# Mutating a minibinder against a Nocardia MmcQ/YjbR family protein

The target, an MmcQ/YjbR family DNA-binding protein from Nocardia: MAVIEDVSPLGAELERSYQVYVRGRLKFRVKQIVYVAFSLDETVMGFAFPREERAALIASEPHKFQMPSASDMRFNWIESDLAALDPTEAGELVVDAWRMVVPKKLSRAYDLTYPHGSV

The starting design, an 82-residue minibinder: NSEGENEGLEPITLETMSPELREELRAYARLVVNADVNPGEGFLQQALADFFEERGYAADDEAFDELFVLYKAFLKEARAQQ

Backbone model:
């Protein structure tokens, strides 16, 4: 069972990444691109994910993943209840989201630093 | 459910956007163009939505589409200045 503290250090530690609070919600950004955002009560993690692939992921693991709100359906975005994830899994989702918003050069350098995969 | 989705956000449209906010959006497009990655249309739409949310605004689908046309014009303008 993950909590926000299991992933929030990654939002500051991943290269070019920083944390910001926007109207009370914690978000992780690279430049102007938000790749992770939390609900106000910090129980739901939204994260960058290919829009074309999310229906299949939700169908395969509906206890972990859900469609975003109606206003977010147009974006490369999906949501998860943190309590449905283990901490390692939550961290991997954050790193995968970060990979979507940085150059391949940075994501490849990360993989070389952590050779057992993303997390 | 959705109290949090739109709580405290004012509606925004292309017609109601102030000249000052329009210039802020133009400057924002320059920042986005200068990022190391052009993340594609899905992330560009998300960046536009985030711009408005930070400033207390939300657009419905039709307003968003019109605002995104303007935003893409500003992105094109910013790319031409590089």
């Amino acid at each position: 069972m993950a909590v926000i503290e299991d992933v929030s250090p990654l939002g500051a530690e991943l290269e070019r990444s920083y944390q910001v609070y926007v109207r009370g919600r914690l978000k992780f950004r690279v430049k102007q691109i938000v790749y992770v955002a939390f609900s106000l009560d910090e129980t739901v993690m939204g994260f960058a994910f290919p829009r074309e692939e999310r229906a299949a992921l939700i169908a395969s693991e509906p206890h972990k993943f859900q469609m975003p709100s109606a206003s977010d359906m147009r974006f490369n975005w999906i949501e998860s209840d943190l309590a449905a994830l283990d901490p390692t899994e939550a961290g991997e989702l954050v790193v995968d989201a970060w990979r979507m918003v940085v150059p391949k050069k940075l994501s490849r350098a990360y993989d070389l630093t952590y050779p057992h995969g993303s997390v | 459910n959705s109290e949090g989705e739109n709580e405290g956000l004012e509606p925004i449209t292309l017609e109601t956007m102030s000249p000052e906010l329009r210039e802020e959006l133009r400057a924002y497009a320059r920042l986005v163009v200068n990022a190391d990655v052009n993340p594609g249309e899905g992330f560009l739409q998300q960046a536009l939505a985030d711009f408005f949310e930070e400033r207390g605004y939300a657009a419905d689908d039709e307003a968003f589409d019109e605002l995104f046309v303007l935003y893409k014009a500003f992105l094109k303008e910013a790319r031409a200045q590089q």

The site on the target combines nonpolar residues (Ile33, Val34, Ala48, Phe75, Trp77, Met100, Val101) with basic ones (Arg16, Arg25, Lys27, Arg29, Lys31, Arg51, Arg74). All structures and outcomes here come from a structural model, so they are plausible predictions that no experiment has checked. Each mutant is made from, and compared with, the running best, initially the starting design.

## Alanine 35 to proline, aspartate 50 to tyrosine

Binder Ala35 rests against target Lys31, while Asp50 pairs with target Lys27 and touches Val34. How does replacing both fare?

Prediction: The mutant ranks worse and is dropped. Pro35 makes no lasting contact, and Tyr50 keeps target Val34 but loses the salt bridge. Either loss could be responsible.

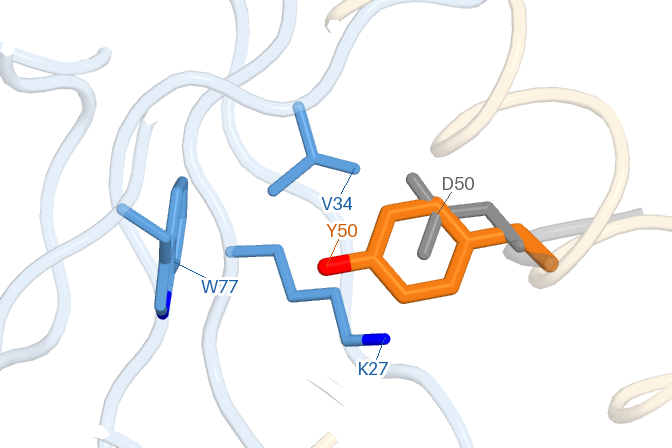
Aspartate 50 to tyrosine, with the old side chain gray, the new one orange, and target Lys27, Val34 and Trp77 blue. In every panel, a dashed line is a polar contact in that particular model; a bond that most other predictions lack is treated as absent in the text.

## Asparagine 6 to lysine, glutamine 45 to histidine, aspartate 61 to proline

Binder Asn6 has no regular partner, Gln45 touches target Phe75, and Asp61 pairs with target Arg74. What do these mutations do?

Prediction: This design ranks better and becomes the running best. Lys6 forms a salt bridge with target Asp72 and a hydrogen bond with Ser71. His45 lies against target Phe75 and Arg74, hydrogen-bonding to the latter's backbone. These gains seem to outweigh the salt bridge lost at position 61.

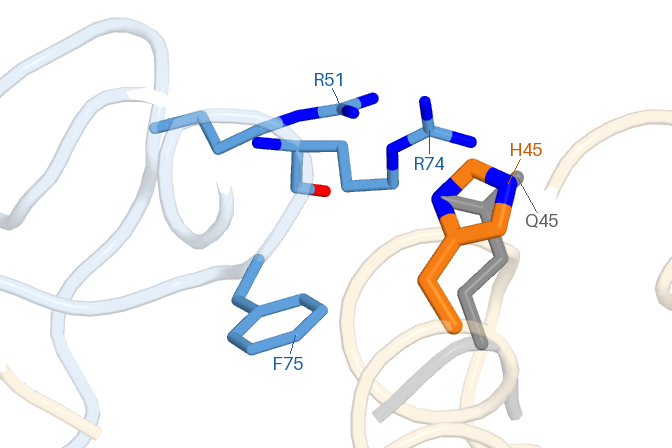
Glutamine 45 to histidine, near target Arg51, Arg74 and Phe75.

## Glycine 42 to glutamine, histidine 45 to lysine, glutamine 46 to isoleucine

In the binder's second helix, Gly42 grazes target Arg74, Phe75 and Asn76, His45 meets target Arg74 and Phe75, and Gln46 touches target Phe75 and Trp77. What follows when all three change?

Prediction: It ranks far worse. Gln42 reaches target Asn76 and Ile46 retains its aromatic neighbours, but Lys45 loses the backbone hydrogen bond. Placing a positive charge near target Arg74 may also hurt.

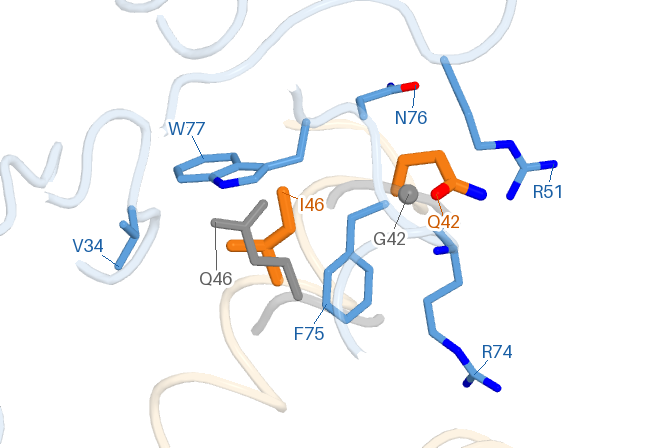
Glutamine 46 to isoleucine and glycine 42 to glutamine, with target Phe75, Asn76 and Trp77.

## Glutamate 5 to alanine, tyrosine 28 to phenylalanine, alanine 35 to asparagine

Binder Glu5 touches target Arg25 and Ser39 and hydrogen-bonds to the Leu40 backbone. Tyr28 meets target Gln32, and Ala35 skims target Lys31 and Ile33. Where does this mutant land?

Prediction: It ranks about the same and is not kept. Ala5 retains only target Arg25, Phe28 stays on target Gln32, and Asn35 touches target Lys31 and hydrogen-bonds to Gln32. Gains and losses may cancel.

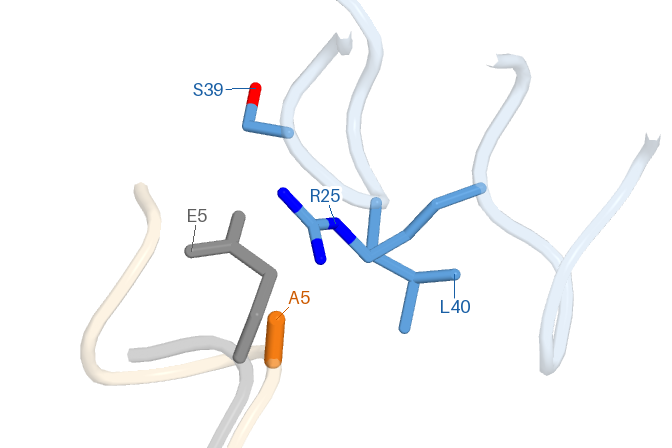
Glutamate 5 to alanine, beside target Arg25, Ser39 and Leu40.

## Serine 2 to glycine, glutamate 5 to lysine

Binder Ser2 brushes target Ser69, Asp72 and Glu79, while Glu5 contacts target Arg25, Ser39 and Leu40. What comes of trimming one and reversing the other's charge?

Prediction: The ranking hardly moves, and the running best stays. Neither new residue holds a contact, suggesting that these positions contribute little.

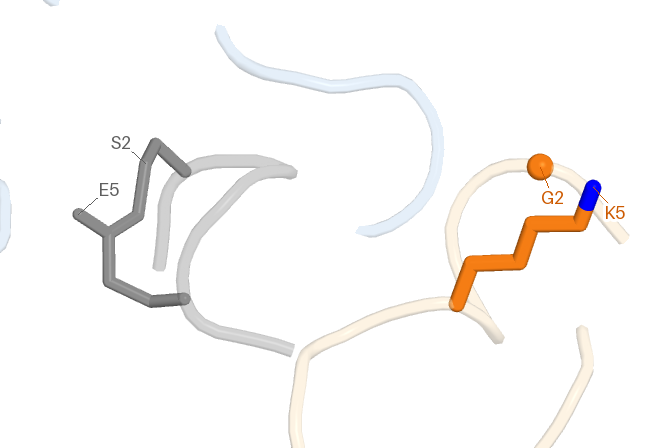
Glutamate 5 to lysine and serine 2 to glycine, with the old binder overlaid on the new pose.

## Valine 32 to tyrosine, aspartate 50 to tyrosine, proline 61 to tyrosine

Binder Val32 touches target Gln32, Asp50 pairs with target Lys27, and Pro61 grazes target Arg74. How do three tyrosines compare?

Prediction: They rank far worse. Tyr32 adds target Ile33, Tyr61 leans on target Arg74, and Tyr50 contacts target Val22 and Val34 and hydrogen-bonds to Arg29. The new contacts apparently cannot offset the lost negative charge or the added bulk.

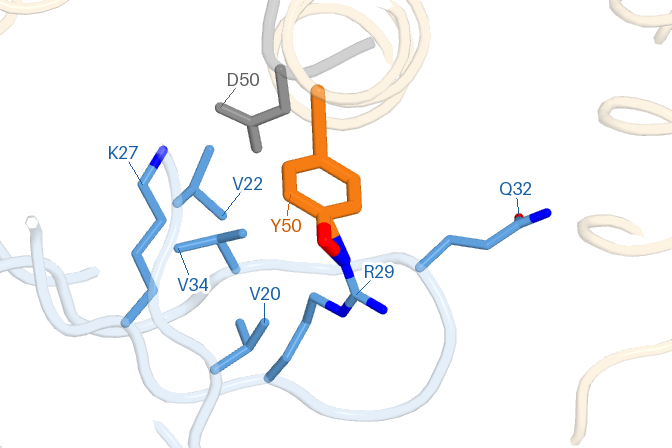
Aspartate 50 to tyrosine, among target Val22, Lys27, Arg29 and Val34.

## Leucine 31 to methionine, aspartate 36 to glutamate, phenylalanine 43 to tryptophan

Binder Leu31 touches target Gln32, and Asp36 pairs with target Arg16 and Lys31. Phe43 sits in a pocket formed by target Ile33, Ala48, Asn76, Met100 and Val101. What is the effect of these chemically similar replacements?

Prediction: The result ranks far worse. Met31 and Trp43 keep the same partners, whereas Glu36 retains only its salt bridge to target Arg16. Weakened loop contacts or an oversized ring in the pocket could explain this.

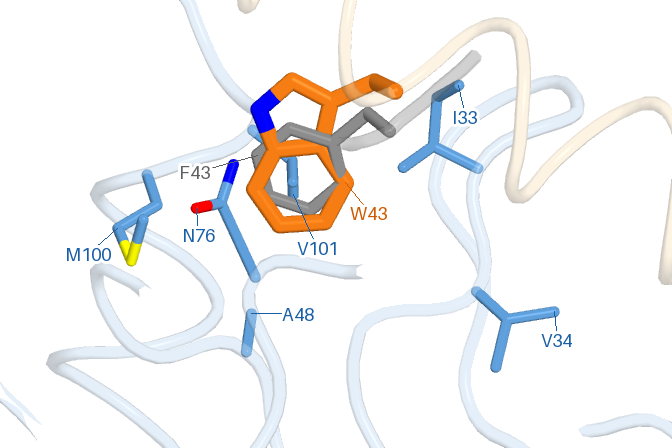
Phenylalanine 43 to tryptophan, with target Ile33, Ala48, Asn76, Met100 and Val101.

## Valine 32 to histidine, alanine 49 to threonine, phenylalanine 64 to leucine

Binder Val32, Ala49 and Phe64, one in each helix, touch target Gln32, Phe75 and Arg74 respectively. How does this combination do?

Prediction: It ranks worse. His32 adds target Lys31 and Leu64 keeps target Arg74, but Thr49 scarcely reaches target Phe75, and binder Asp36 loses its salt bridge to Lys31. Both losses may contribute.

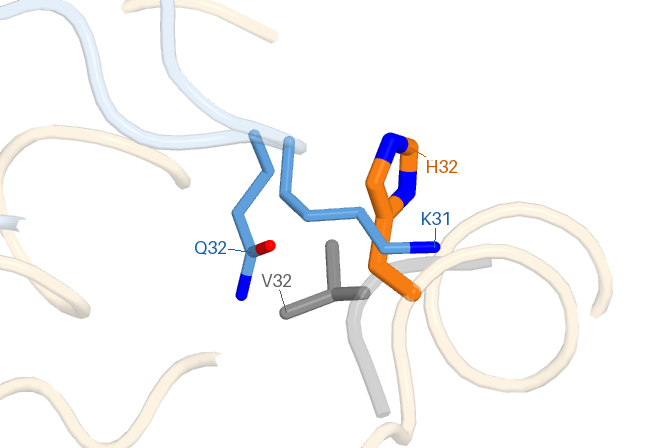
Valine 32 to histidine near target Lys31 and Gln32, with the old binder overlaid on the new pose.

## Glycine 42 to serine, phenylalanine 43 to methionine, glutamine 46 to phenylalanine

Binder Gly42 skims the target loop around Phe75, Phe43 occupies the pocket, and Gln46 touches target Phe75 and Trp77. What happens when a phenyl ring shifts one helical turn along?

Prediction: This mutant ranks far worse. Ser42 hydrogen-bonds to the target's Asn76 backbone, and Phe46 adds target Val34 and Asp72. Met43 gains target Trp77 but loses Asn76 and Met100, so a flexible chain may fit the pocket less well than the ring does.

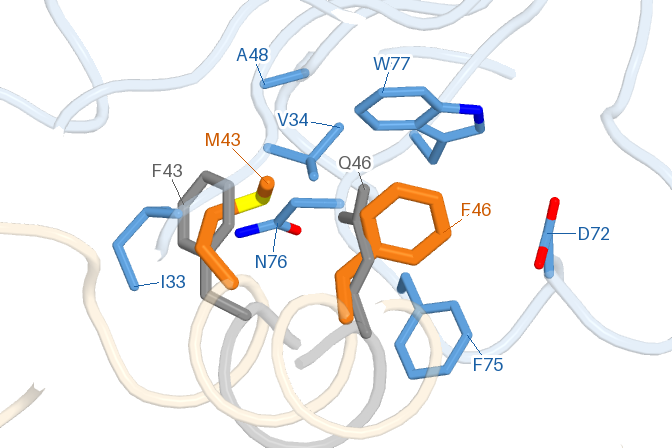
Phenylalanine 43 to methionine and glutamine 46 to phenylalanine, with target Ile33, Val34, Phe75 and Trp77.

## Valine 37 to glycine, glutamine 46 to isoleucine, aspartate 50 to threonine

Binder Val37 touches target Val101 and Val102, Gln46 meets target Phe75 and Trp77, and Asp50 pairs with target Lys27. How does the design respond?

Prediction: It ranks far worse, and the model cannot place the binder reliably. There are therefore no trustworthy new contacts to explain the result.

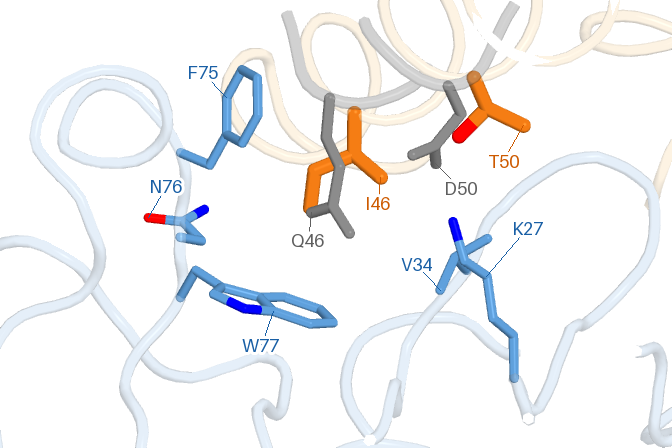
Glutamine 46 to isoleucine and aspartate 50 to threonine, with target Lys27, Val34, Phe75 and Trp77.

## Leucine 31 to methionine, phenylalanine 43 to leucine, aspartate 65 to glutamine

Binder Leu31 meets target Gln32, Phe43 sits in the pocket, and Asp65 pairs with target Arg74. Where do these mutations leave the design?

Prediction: They leave it ranking far worse. Leu43 gains target Trp77 but loses Ile33 and Val101, Met31 only brushes target Gln32, and Gln65 has no stable partner. Incomplete filling of the pocket is one likely cause.

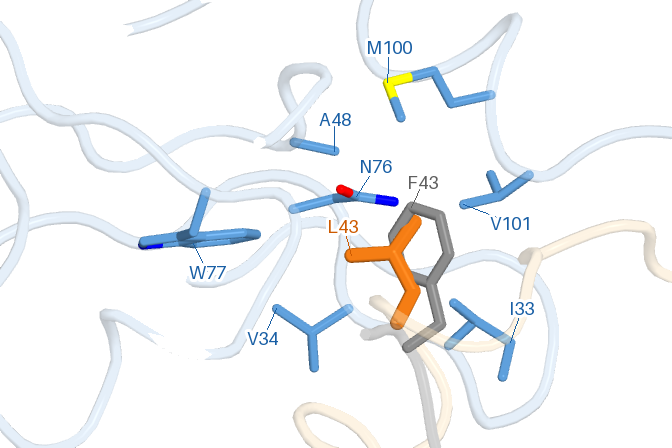
Phenylalanine 43 to leucine, among target Ile33, Ala48, Trp77, Met100 and Val101.

## Valine 32 to glutamate, phenylalanine 43 to tyrosine, phenylalanine 64 to asparagine

Binder Val32 contacts target Gln32, Phe43 the pocket, and Phe64 target Arg74. What if all three become more polar?

Prediction: The design ranks far worse. Glu32 hardly reaches target Gln32, Asn64 stays on target Arg74, and Tyr43 loses target Ala48. The pocket may lack room for the added hydroxyl, though the other mutations could share the blame.

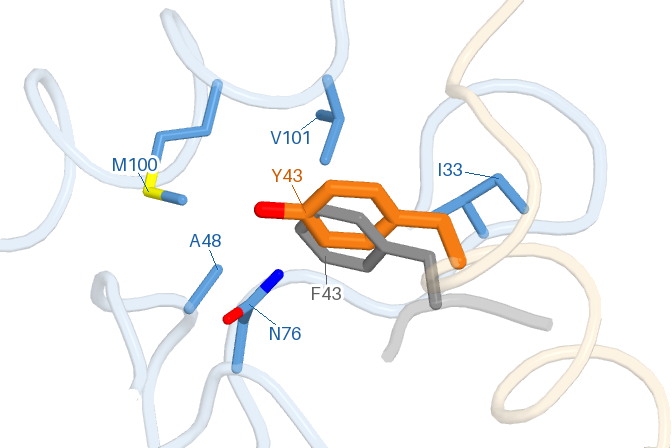
Phenylalanine 43 to tyrosine, with target Ile33, Ala48, Asn76, Met100 and Val101.

## Glycine 40 to glutamate, glutamine 46 to histidine, aspartate 65 to asparagine

Binder Gly40, in a loop, has no regular partner. Gln46 touches target Phe75 and Trp77, and Asp65 pairs with target Arg74. How does this set fare?

Prediction: It ranks better, and all three mutations are carried forward. Glu40 forms a salt bridge with target Arg51 and a hydrogen bond with Asn76. His46 adds target Val34, and Asn65 holds target Arg74 by a hydrogen bond. Binder Asp50 also gains a salt bridge to target Arg29, while Asp36 loses target Lys31. The new charge pairs and histidine packing may both help.

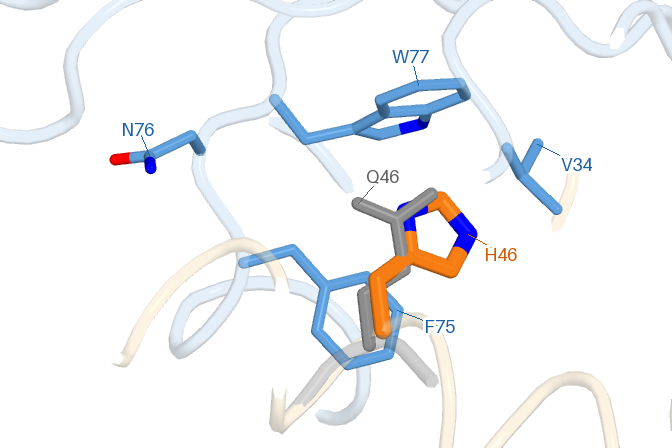
Glutamine 46 to histidine, beside target Val34, Phe75, Asn76 and Trp77.

## Asparagine 1 to glycine, leucine 31 to aspartate

Binder Asn1 grazes target Ser69 and Glu79, and Leu31 rests on target Gln32. What does changing this pair do?

Prediction: The mutant ranks about level and is set aside. The Gly1 backbone hydrogen-bonds to target Ser69 and Asp72, while Asp31 only skims target Gln32. The leucine's contact appears dispensable.

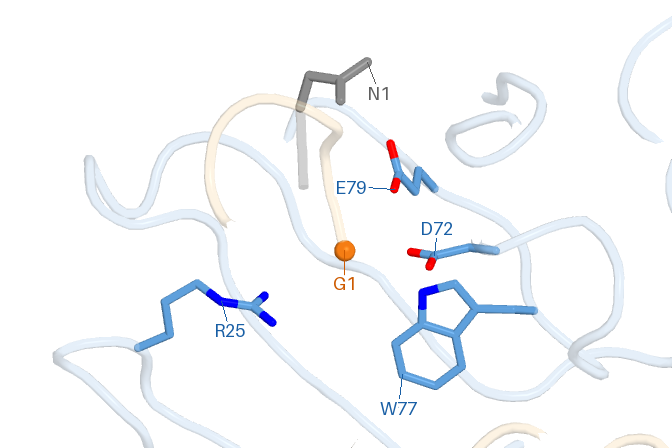
Asparagine 1 to glycine near target Arg25, Asp72 and Glu79, with the old binder overlaid on the new pose.

## Proline 39 to histidine, proline 61 to aspartate

Binder Pro39, in a loop, touches target Ile33, and Pro61, in the third helix, brushes target Arg74. What comes of replacing both prolines?

Prediction: This mutant ranks better and becomes the running best. His39 has no lasting contact, but Asp61 restores the original salt bridge to target Arg74. That is a plausible cause, although the loop also changes partners, with binder Val37 now against target Val30 and Lys31.

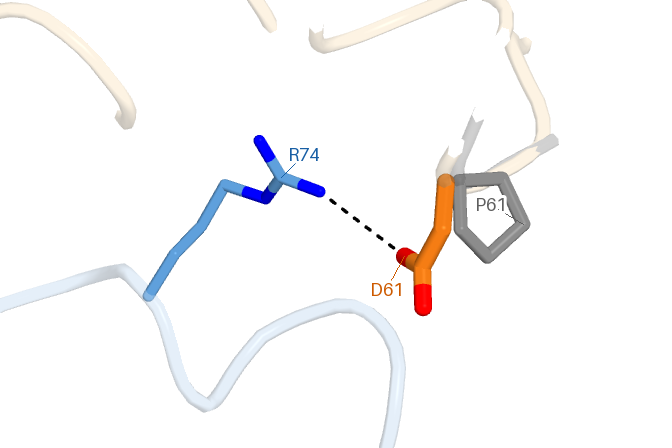
Proline 61 to aspartate, with target Arg74.

## Asparagine 1 to lysine, glycine 42 to tryptophan, phenylalanine 43 to valine

The binder's Asn1 backbone hydrogen-bonds to target Glu79, Gly42 grazes target Arg51 and the Phe75 loop, and Phe43 occupies the pocket. How does redistributing the bulk turn out?

Prediction: It ranks worse. Lys1 merely brushes target Gln66, Trp42 meets target Asn76 and Met100, and Val43 keeps only target Ile33. Binder Glu40 loses its salt bridge and hydrogen bond. Tryptophan may partly cover the vacated surface while disturbing its neighbours.

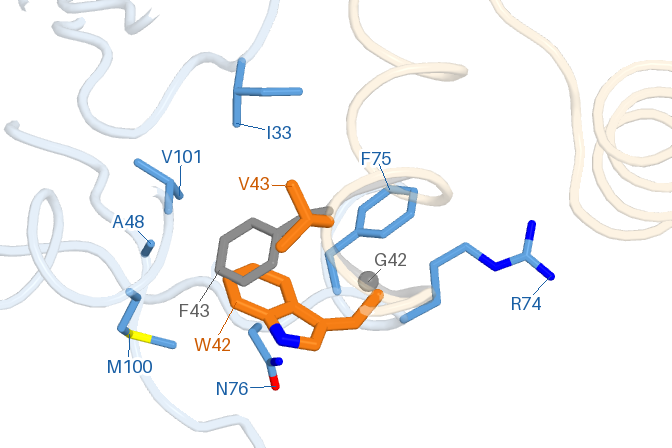
Phenylalanine 43 to valine and glycine 42 to tryptophan, with target Ile33, Asn76, Met100 and Val101.

## Asparagine 1 to aspartate, phenylalanine 43 to histidine

Binder Asn1 bonds through its backbone to target Glu79, and Phe43 contacts target Ile33, Ala48, Asn76, Met100 and Val101. Where does this mutant land?

Prediction: It ranks about the same, so the running best stands. Asp1 grazes target Ser39. His43 keeps target Ile33, Asn76 and Met100 and hydrogen-bonds to Asn76. A compact, flat ring with a polar bond may make up for reduced packing.

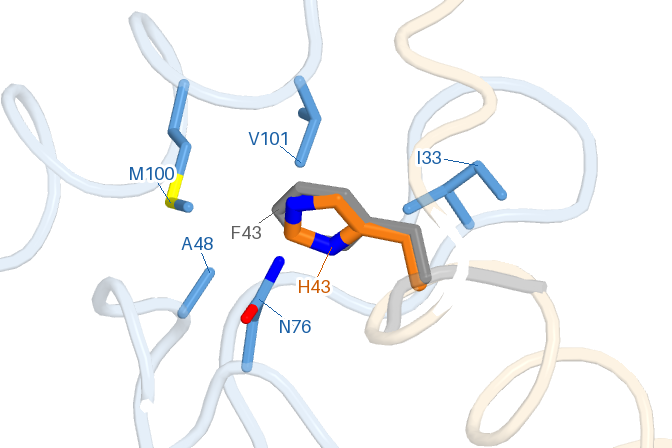
Phenylalanine 43 to histidine, among target Ile33, Ala48, Asn76, Met100 and Val101.

## Asparagine 1 to methionine, leucine 31 to histidine, asparagine 65 to tyrosine

Binder Asn1 bonds to target Glu79, Leu31 now only skims target Gln32, and Asn65 hydrogen-bonds to target Arg74. What do these replacements bring?

Prediction: The ranking is essentially unchanged, and none is kept. Met1 touches target Arg25 and bonds through its backbone to Ser69 and Asp72. His31 still skims target Gln32, and Tyr65 loses target Arg74, a loss that seems minor or compensated.

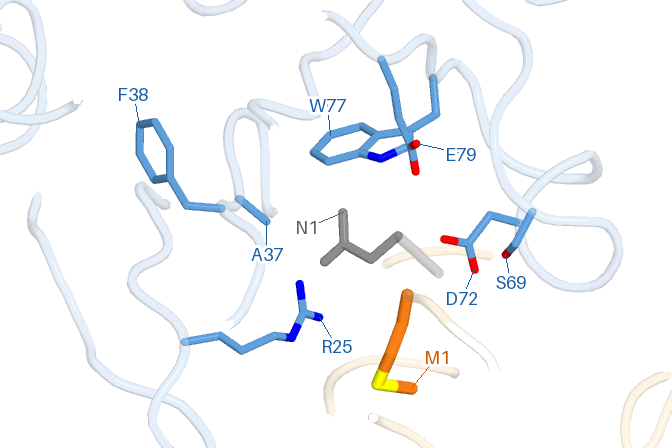
Asparagine 1 to methionine, near target Arg25, Ser69, Asp72 and Glu79.

## The final design and what this target wants

The overall best ranks far better than the start. It carries asparagine 6 to lysine, proline 39 to histidine, glycine 40 to glutamate, glutamine 45 to histidine, glutamine 46 to histidine and aspartate 65 to asparagine, with position 61 back to aspartate.

Its sequence: NSEGEKEGLEPITLETMSPELREELRAYARLVVNADVNHEEGFLHHALADFFEERGYAADDEAFNELFVLYKAFLKEARAQQ

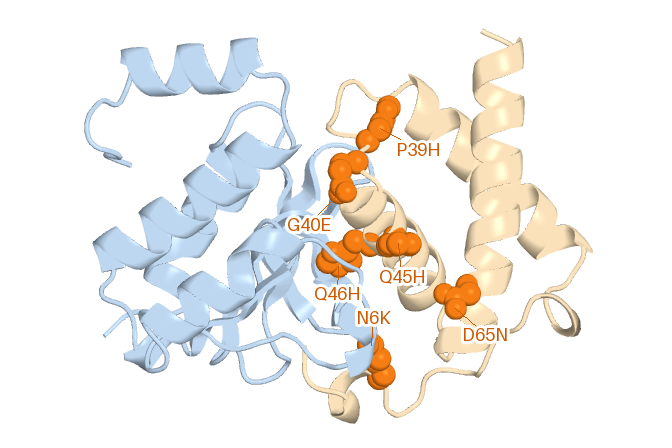
The final complex, with the target pale blue, the binder pale orange, and side chains that differ from the start as orange spheres.

Because mutations always come in groups here, preferences at single positions are inferences. The predictions favor an interface centred on the binder's second helix, with a medium-sized flat ring at position 43: phenylalanine, or histidine with its hydrogen bond. Beside it, binder His45, His46 and a small Ala49 cover target Phe75, with His46 also reaching target Val34 and Trp77.

Around this core, they favor acidic side chains facing the target's basic ones. Binder Asp36 pairs with target Arg16, Glu40 with target Arg51, and Asp61 with target Arg74, while binder Asp50, Glu53 and Glu54 engage target Arg25, Lys27 and Arg29. Binder Lys6 supplies the opposite charge for target Asp72.

Binder positions 1, 5, 31 and 65 appear more tolerant. The predictions argue against tryptophan, tyrosine or aliphatic side chains at 43, isoleucine or phenylalanine at 46, removing the charge at 50, and replacing Gly42 or Val32. Every mutant with such a change ranks worse, even when it gains new contacts.